The target is the surface layer protein A domain-containing protein from Lacticaseibacillus saniviri.

Target sequence: MKWGIKAAMLLAITAGFAMAQQHAVQAAPNSLIGVPTPEQHQLNNDELTPLNGVLTIKYHPGYGIAVWDTPLEGRKVATPHKLMTGTHWRYSAIYVDYVGWWVRVGQNQWISMTYTNLELPMSWHITPYQKTVTINYRKGYGIAMWQAVPTGRTVIAGKTLPTGSHWCTWWQAVTPTGRVLYNLGGNQWIEQQYVK

Starting minibinder sequence: MEEERERQRRKFRMWFRKLFKILLKLWQLAASGSADSEKMQKLIKQFKEIWEQMKNFSAKGLSEEERRKFYKIMNEFYKNLDDFDRFLGR

Predicted complex (target, then binder):
């Protein structure tokens, strides 16, 4: 899947829906590049973690979440446009502190990671696991391979492992949702449910 | 009084960012499946030094809610550090 502002930009690009989304996108302060707010001046590369990807909004079906101008105290709603549940948004950074975890979806546009499919980067519990496993999926099919990223994991495009093939593991990871992954060397992880 | 509280918050934020970045480096080494044990040991030592500074620093500038969130996140960081220590056989 190509990352990018698929939910917002697809809505802004597609037909008559794009016209309504263009107003919501124009209300977002992307045009403030080069004219930072005081809060933006206080958030530099030492204060946030630059990361690029695409997230999915996870709230209540039919509802959206607020977008804030800063992850810091004194934040205000950045745009009247809410990000609807199930939509996909490009992100460019995360911010972590003792009061919460936040992700940047645009210039001066922050949402809580709580309402996304992103995982906290420290929430994987990784322990040694050195075994040989066999891929156990459908005959004639393969399983996806994943790379771990600070916000969870993403599918490695074009890489699948055939059912019946044998692989050495080095690590086991347990995610916050209780899923188990095995490391096959490098940044290459597979799901426990597909091995034996 | 309020200036002192803000100074405390900025210091905690600075330490959280440092610890977070160290854990990211440790996590990336573990995810590679072939950890450089010397590099990991150095990072763990740096983490513990900053952690001890944070433990010795009073949380009196934080509200009760902020303290609860602080300890919750720090406990998660500590569990990750324990996993890495176990990997190194310590």
């Amino acid at each position: 899947m190509k990352w990018g502002i698929k939910a917002a930009m697809l809505l802004a690009i597609t037909a008559g829906f794009a016209m309504a989304q263009q107003h919501a996108v124009q209300a977002a302060p992307n045009s403030l590049i080069g004219v930072p707010t005081p809060e933006q001046h206080q958030l530099n590369n030492d204060e946030l973690t630059p990361l690029n990807g695409v997230l999915t909004i996870k709230y209540h079906p039919g509802y959206g979440i607020a977008v804030w101008d800063t992850p810091l105290e004194g934040r205000k709603v950045a745009t009247p446009h809410k990000l609807m549940t199930g939509t996909h948004w490009r992100y460019s950074a995360i911010y972590v502190d003792y009061v919460g975890w936040w992700v940047r979806v645009g210039q001066n546009q922050w949402i809580s990671m709580t309402y996304t499919n992103l995982e906290l980067p420290m929430s994987w519990h990784i322990t040694p696991y050195q075994k040989t496993v066999t891929i156990n999926y459908r005959k004639g099919y393969g399983i996806a391979m994943w790379q771990a990223v600070p916000t969870g994991r993403t599918v490695i495009a074009g890489k699948t492992l055939p059912t019946g093939s044998h692989w050495c593991t080095w690590w086991q990871a347990v995610t916050p949702t209780g899923r188990v992954l095995y490391n096959l060397g490098g940044n290459q992880w597979i799901e426990q449910q597909y091995v034996k | 009084m309020e200036e002192e509280r803000e100074r405390q918050r900025r210091k905690f934020r600075m330490w959280f960012r440092k610890l977070f970045k160290i854990l990211l480096k440790l996590w990336q080494l573990a995810a590679s499946g072939s950890a450089d044990s010397e590099k990991m040991q150095k990072l763990i030592k740096q983490f513990k030094e900053i952690w001890e500074q944070m433990k010795n620093f009073s949380a009196k500038g934080l509200s009760e809610e902020e303290r609860r969130k602080f300890y919750k996140i720090m406990n998660e960081f500590y569990k990750n550090l324990d996993d890495f220590d176990r990997f190194l056989g310590r």

All structures and binding changes described here are computer predictions, not laboratory measurements.

Problem: Phe87 lies in the binder's third helix. What happens to the starting design when F87V shrinks it?

Solution: Predicted affinity is about the same. Valine still reaches the target's Pro128 and Trp171, so a smaller hydrophobic group seems sufficient. The starting design remains the best so far.

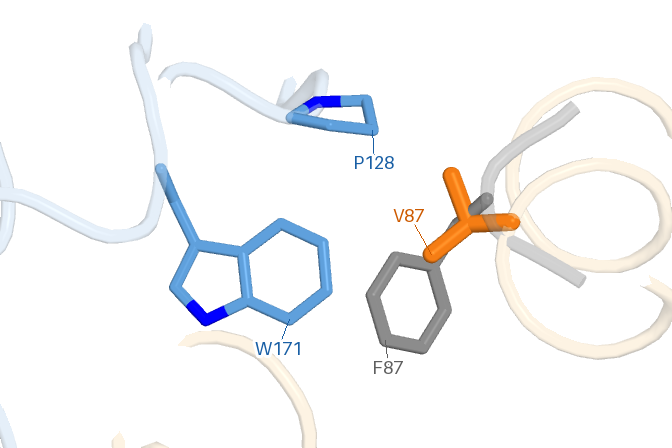
F87V beside the target's Pro128 and Trp171, with the old side chain gray, the new one orange and target residues blue. In every panel, a dashed line is a polar contact in that particular model; only those that persist from model to model count as bonds in the text.

Problem: How does R13V+A31H, in the binder's first helix, compare with the starting design?

Solution: Predicted affinity is far lower, and the model cannot place the variant reliably. Originally, binder Arg13 forms a salt bridge with target Asp97 and touches Tyr98, while the backbone of binder Ala31 hydrogen-bonds to target Asn183. Valine cannot form that bridge, and histidine may crowd its site, but either could be responsible. Neither is kept.

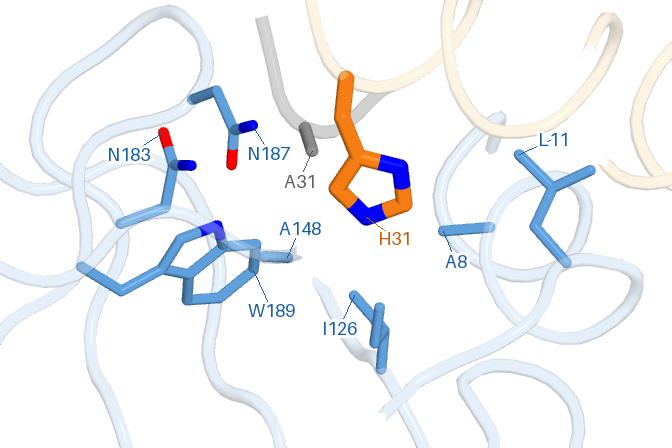
A31H, with target residues including Ile126, Ala148, Asn183, Asn187 and Trp189.

Problem: What comes of changing two binder loop residues with S32A+L62M?

Solution: The variant has lower predicted affinity and no dependable placement. In the starting design, binder Ser32 shares a backbone hydrogen bond with target Gly186, and binder Leu62 rests against target Tyr98. Alanine and methionine could in principle do the same, so these contacts do not explain the decline. The pair is dropped.

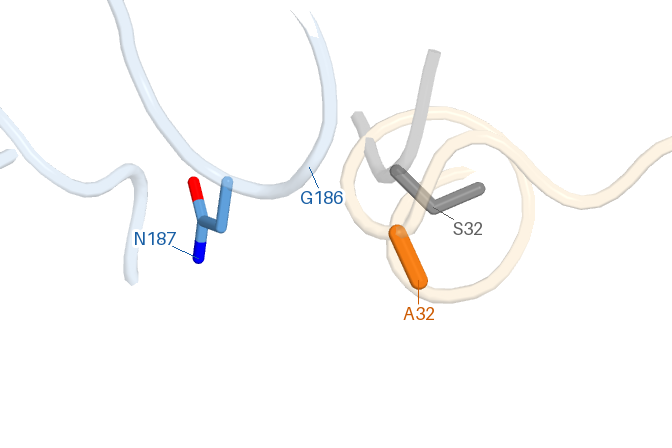
S32A near the target's Gly186 and Asn187, with the variant laid onto the earlier design's pose.

Problem: R13L+L62G+E76H alters the binder's first helix, a loop and the third helix. How does it fare?

Solution: Predicted affinity is lower, with the binding arrangement uncertain. Leucine cannot reproduce binder Arg13's salt bridge to target Asp97, and glycine lacks the side chain that binder Leu62 sets against target Tyr98. Binder Glu76 has no stable contact to lose. A weakened hold around Asp97 and Tyr98 is plausible but unproven, and the starting design stays.

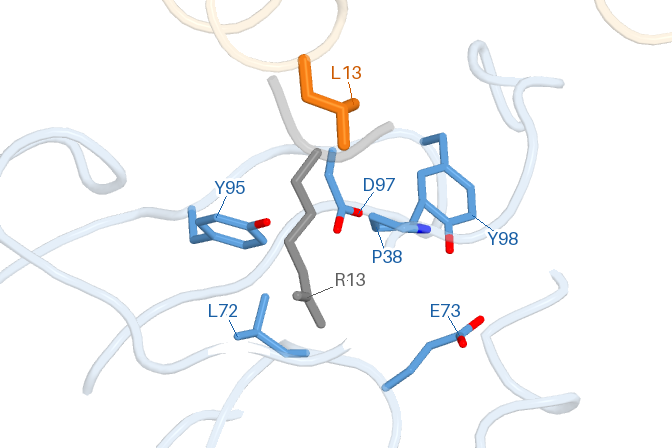
R13L, with target residues including Glu73, Tyr95, Asp97 and Tyr98.

Problem: What does A30F+S32T do where the binder's first helix gives way to a loop?

Solution: It lowers predicted affinity and leaves the binder's position unresolved. Binder Ala30 originally touches target Ile126, and binder Ser32 bonds to the backbone of target Gly186. A large ring or a branched side chain might fit poorly here, though the two are not separated. Both are discarded.

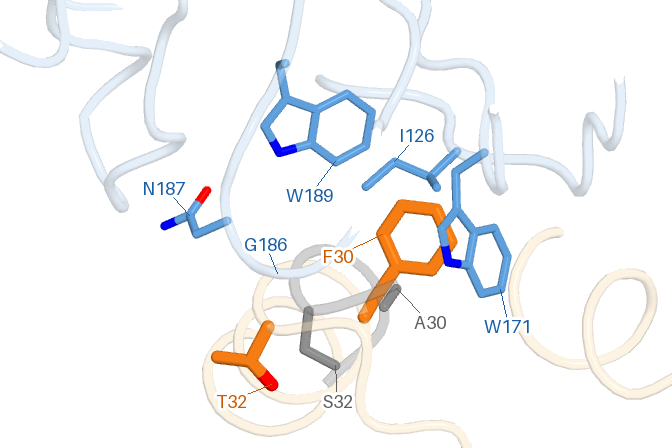
A30F+S32T near the target's Ile126, Trp171, Gly186, Asn187 and Trp189, with the variant laid onto the earlier design's pose.

Problem: N80Y+D83F replaces two polar residues of the binder's third helix with aromatic ones. What is the effect?

Solution: Predicted affinity is far higher. Binder Asn80 hydrogen-bonded to the backbone of target Met122; Tyr80 bonds to the target backbone from Pro121 through Trp124 and lies against Met122 and Ile126. At binder position 83, a hydrogen bond to target His125 gives way to phenylalanine contacts with Ile126, Trp171 and Trp189.

Covering these hydrophobic side chains probably helps, but the binder also shifts, and neither substitution can take sole credit. This becomes the best design so far.

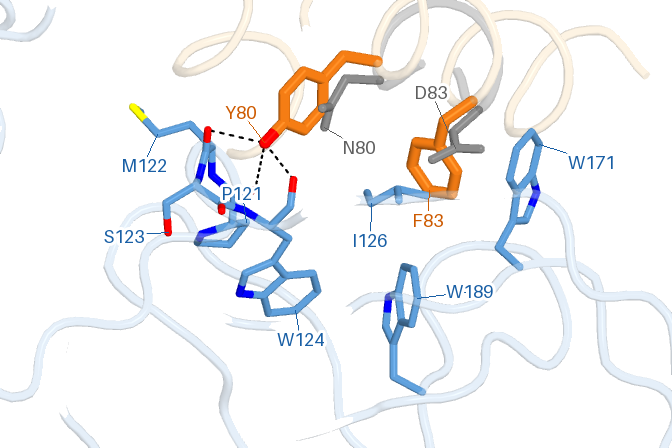
N80Y+D83F with the target's Pro121 to Trp124, Ile126, Trp171 and Trp189, the old binder laid onto the new pose.

Problem: Building on that design, what follows from F20I+K79G, in the binder's first and third helices?

Solution: Predicted affinity is higher again. Binder Ile20 keeps the phenylalanine's contacts with target Val96 and Trp101 and exchanges Met122 for Thr49. Binder position 79 only grazes target Ile126, as lysine or glycine. Binder Tyr80 also gains contact with target Trp124, and binder Asp82 with target Trp171. Smaller side chains may let the helices settle better, and both substitutions are carried forward.

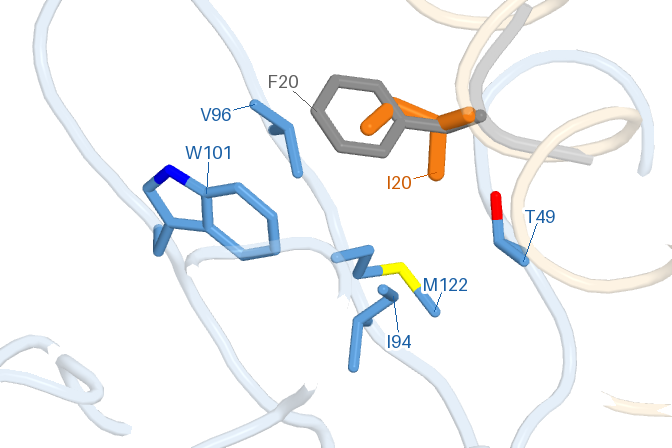
F20I among the target's Thr49, Ile94, Val96, Trp101 and Met122.

Problem: How does the binder respond when Y80Q exchanges its recently added tyrosine for glutamine?

Solution: The result is higher predicted affinity. Tyrosine touched target Met122, Trp124 and Ile126 and hydrogen-bonded to the backbone from Met122 to Trp124. Glutamine still touches Met122 and bonds to the backbone of Pro121 and Trp124. Elsewhere, binder Arg9 gains a salt bridge to target Glu73, although binder Glu6 and Glu66 also approach that negative charge.

The ring is evidently unnecessary, and a flexible amide, able to donate and accept hydrogen bonds, may suit this stretch of backbone better. Y80Q joins the best design so far.

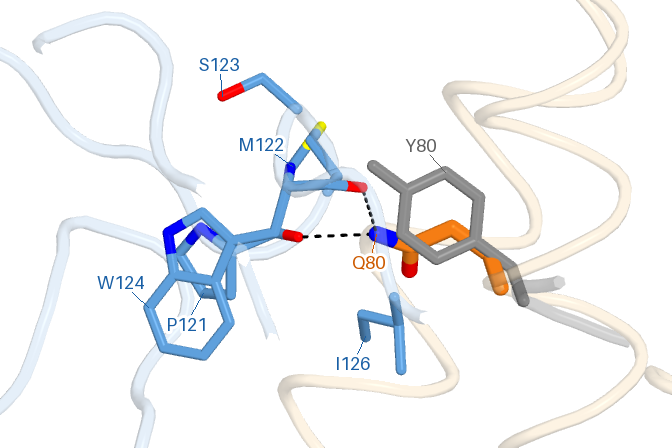
Y80Q beside the target's Pro121, Met122, Ser123, Trp124 and Ile126.

Problem: What does reversing a charge in the binder's first helix with R9E do?

Solution: It leaves predicted affinity essentially unchanged. Binder Arg9's salt bridge to target Glu73 and hydrogen bond to Tyr98 disappear, and Glu9 sits near Glu73 with the same charge. Binder Glu6 is no longer close to Glu73, which may compensate, or the bridge may simply contribute little. Arg9 stays.

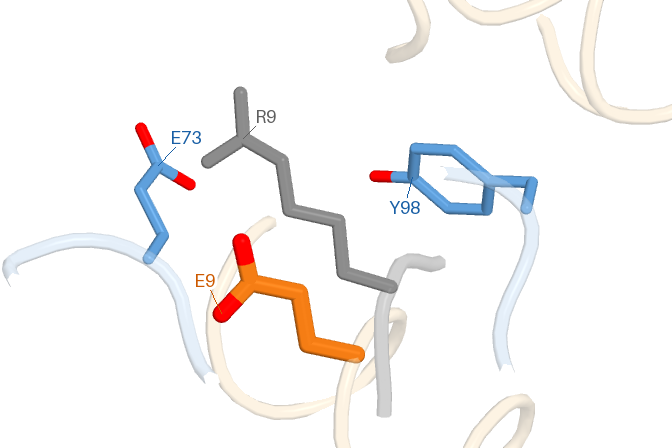
R9E near the target's Glu73 and Tyr98.

Problem: F16I+L24V+K69G trims two side chains in the binder's first helix and one in its third. How does it compare?

Solution: Predicted affinity is higher. Binder Ile16 touches only target Val96, where phenylalanine also reached Asp97 and Tyr98. Binder Val24 preserves leucine's contacts with target Met122 and Pro150. Binder Gly69 merely brushes target Tyr98, whereas lysine lay against Tyr98 and Val99.

Meanwhile, binder Arg13 gains a salt bridge to target Glu73, binder Trp27 reaches target Pro150, and binder Glu65 meets target Tyr98. Less bulk may allow a better overall fit, though no substitution is isolated. All three enter the best design so far.

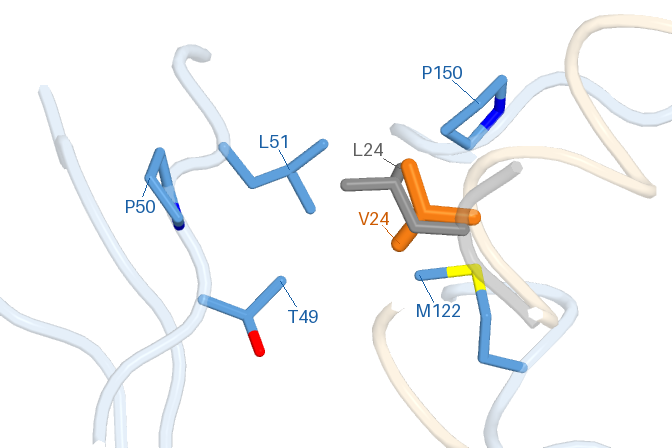
L24V among the target's Thr49, Pro50, Leu51, Met122 and Pro150.

Problem: What happens when Q28L makes a residue of the binder's first helix hydrophobic?

Solution: Predicted affinity holds steady. Glutamine and leucine both lean on target Pro150, suggesting that glutamine's carbon chain already supplies what this contact needs. Gln28 is retained.

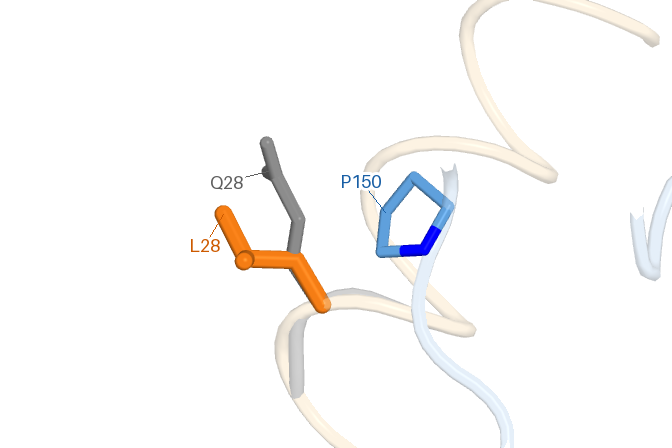
Q28L next to the target's Pro150.

Problem: How does E76I, which removes a charge from the binder's third helix, affect binding?

Solution: There is no clear change in predicted affinity. Binder Glu76 now rests against target His125; isoleucine does too, and also reaches Ser123. These polar neighbours may offer little reward for a hydrophobic group. The substitution is not adopted.

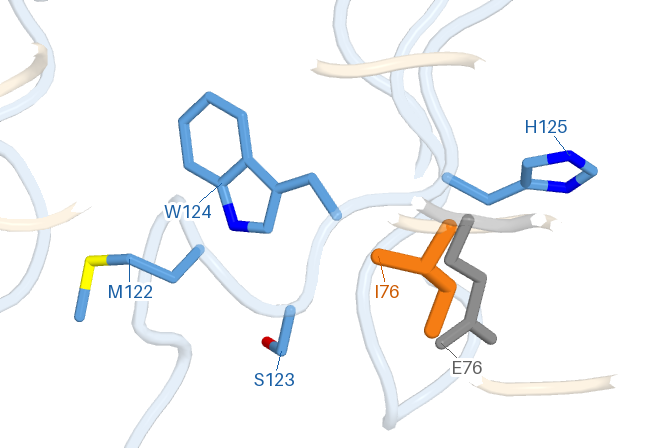
E76I with the target's Met122, Ser123, Trp124 and His125.

Problem: What is the outcome of A30Q+E65V, in the binder's first and third helices?

Solution: Predicted affinity is comparable. Binder Gln30 still touches target Asn187 but loses the backbone hydrogen bond made by Ala30, and binder Phe87 also loses contact with Asn187. Binder Val65 meets target Tyr98 as glutamate did. Both positions appear tolerant, unless their effects cancel, and neither substitution is kept.

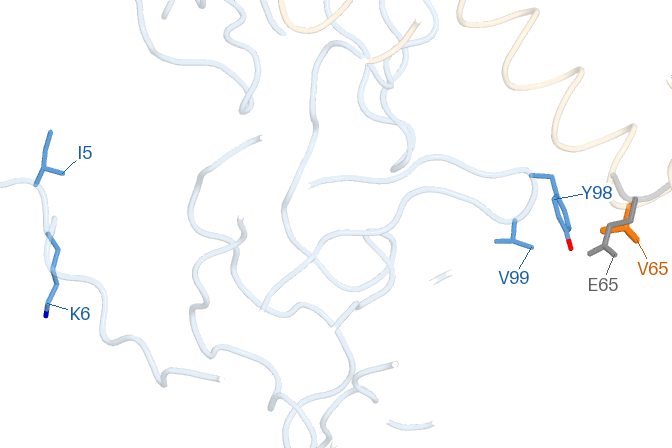
E65V with the target's Ile5, Lys6, Tyr98 and Val99.

Problem: G79D puts a side chain back into the binder's third helix. What results?

Solution: Predicted affinity stays level. Glycine scarcely reaches target Ile126, whereas aspartate touches and hydrogen-bonds to His125. Binder Ile20 also trades target Thr49 for Ile94 and Met122. The new bond may do little more than replace bonds to water, so its presence need not help. Gly79 remains.

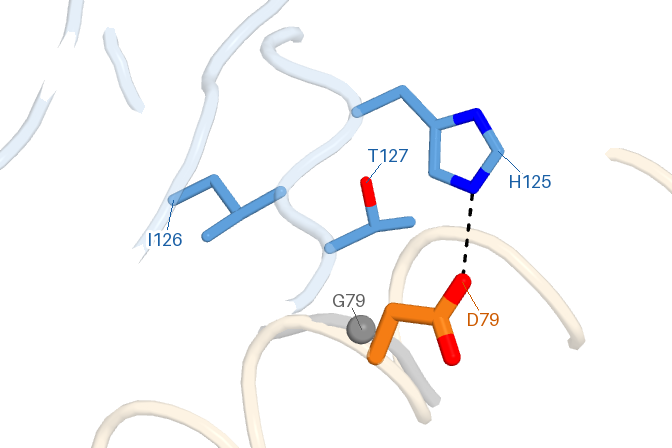
G79D beside the target's His125, Ile126 and Thr127.

Problem: W27L+F87Q removes an aromatic ring from each of the binder's first and third helices. How does this variant fare?

Solution: Its predicted affinity is far lower. Binder Trp27 spans target Pro121, Met122, Ile126, Ala148 and Pro150. Leucine keeps Ala148 and Pro150 and adds Val149 and a backbone hydrogen bond to Asn187, but loses the rest. Binder Gln87 only skims target Trp171, where phenylalanine lay against Gly186 and Asn187. The binder shifts, and its Leu23 and Val24 lose target Met122.

Losing tryptophan's broad surface is the likelier cause, since F87V was tolerated. However, that was in an earlier pose and valine is hydrophobic, so glutamine may contribute. Both rings stay.

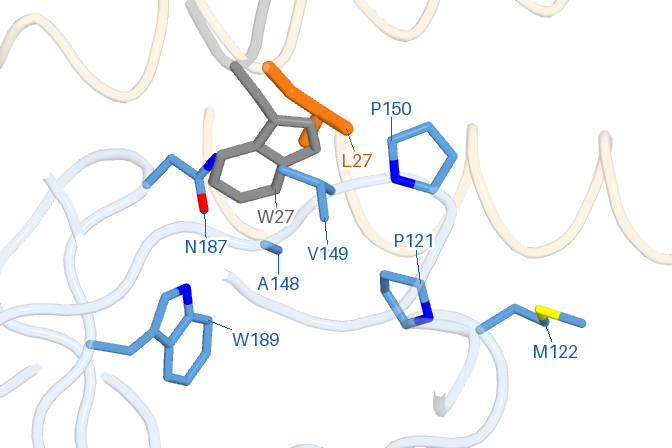
W27L among the target's Pro121, Met122, Ala148, Val149, Pro150, Asn187 and Trp189.

Problem: What does shortening a side chain in the binder's third helix with R86S do?

Solution: Predicted affinity hardly moves. Binder Arg86 lies against target Trp171, which serine only just reaches. The contact seems dispensable, perhaps because binder Phe83 also covers Trp171. The best design so far keeps arginine.

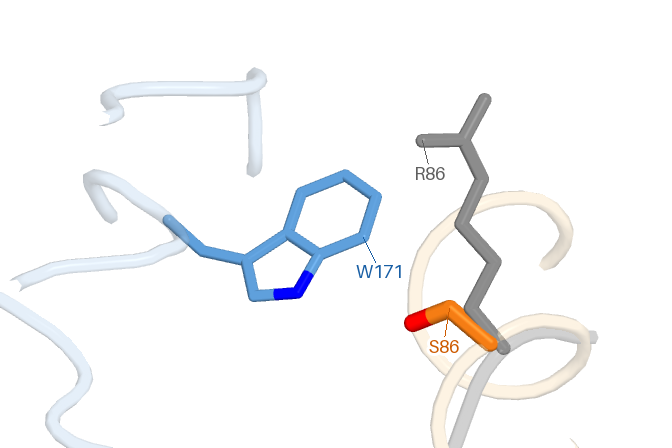
R86S near the target's Trp171.

Problem: How does K72L, also in the binder's third helix, compare?

Solution: The two designs have similar predicted affinity. Neither lysine nor leucine makes a lasting contact with the target, which probably explains the indifference. Lys72 is left in place.

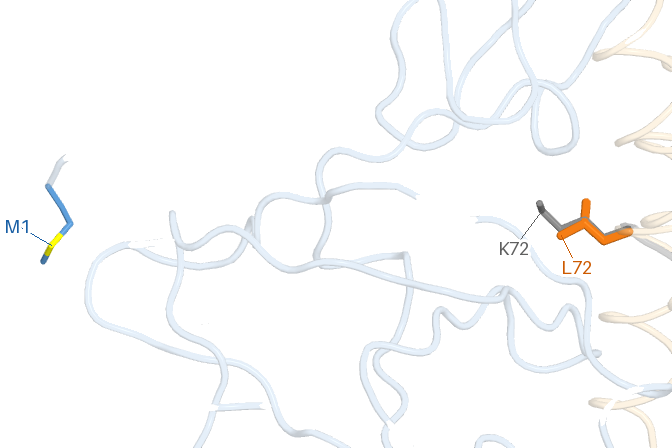
K72L with the target's Met1.

Problem: What comes of Q46E+F70Y, in the binder's second and third helices?

Solution: Predicted affinity is much the same. Binder position 46 has no consistent target contact with either residue. Binder Tyr70 keeps phenylalanine's contact with target Tyr98 and adds a hydrogen bond to Asp97, while binder Ile73 loses target Val96. These changes may offset each other, and the pair is not kept.

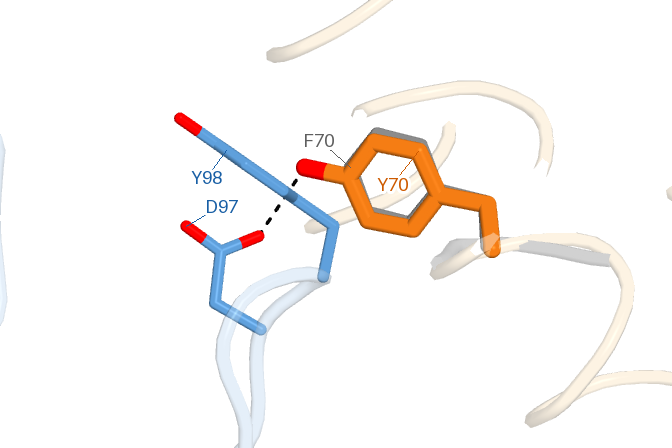
F70Y beside the target's Asp97 and Tyr98.

The best design overall carries F16I+F20I+L24V+K69G+K79G+N80Q+D83F. Its predicted affinity is far higher than the starting design's, and its interface is modelled with confidence.

Final sequence: MEEERERQRRKFRMWIRKLIKILVKLWQLAASGSADSEKMQKLIKQFKEIWEQMKNFSAKGLSEEERRGFYKIMNEFYGQLDFFDRFLGR

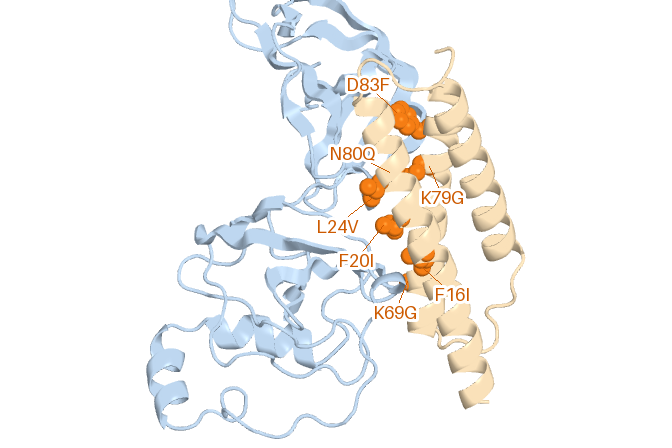
The final complex, with the target pale blue, the binder pale orange and side chains that differ from the start as orange spheres.

For this target, the predictions favor hydrophobic side chains of well-matched size on the binder's first and third helices. Large rings suit binder position 27, where tryptophan spans the target's surface around Met122 and Pro150, and position 83, where phenylalanine meets target Ile126, Trp171 and Trp189. Compact branched residues suit binder positions 16 and 20, by target Val96, and position 24, by target Met122 and Pro150. Most of these preferences are inferred from combined substitutions.

The clearest individual preference is for glutamine over tyrosine at binder position 80, hydrogen-bonding to the backbone of target Pro121 and Trp124. Arginine at binder position 13, paired with target Asp97 and Glu73, also looks worth keeping. Extra hydrophobicity at binder positions 28, 72 and 76 brings no predicted benefit, nor do the variants adding hydrogen bonds at 70 and 79. The predictions argue against removing the binder's Trp27 and Phe87 rings together and, more tentatively, against making Arg13 hydrophobic or placing bulky rings at binder positions 30 and 31.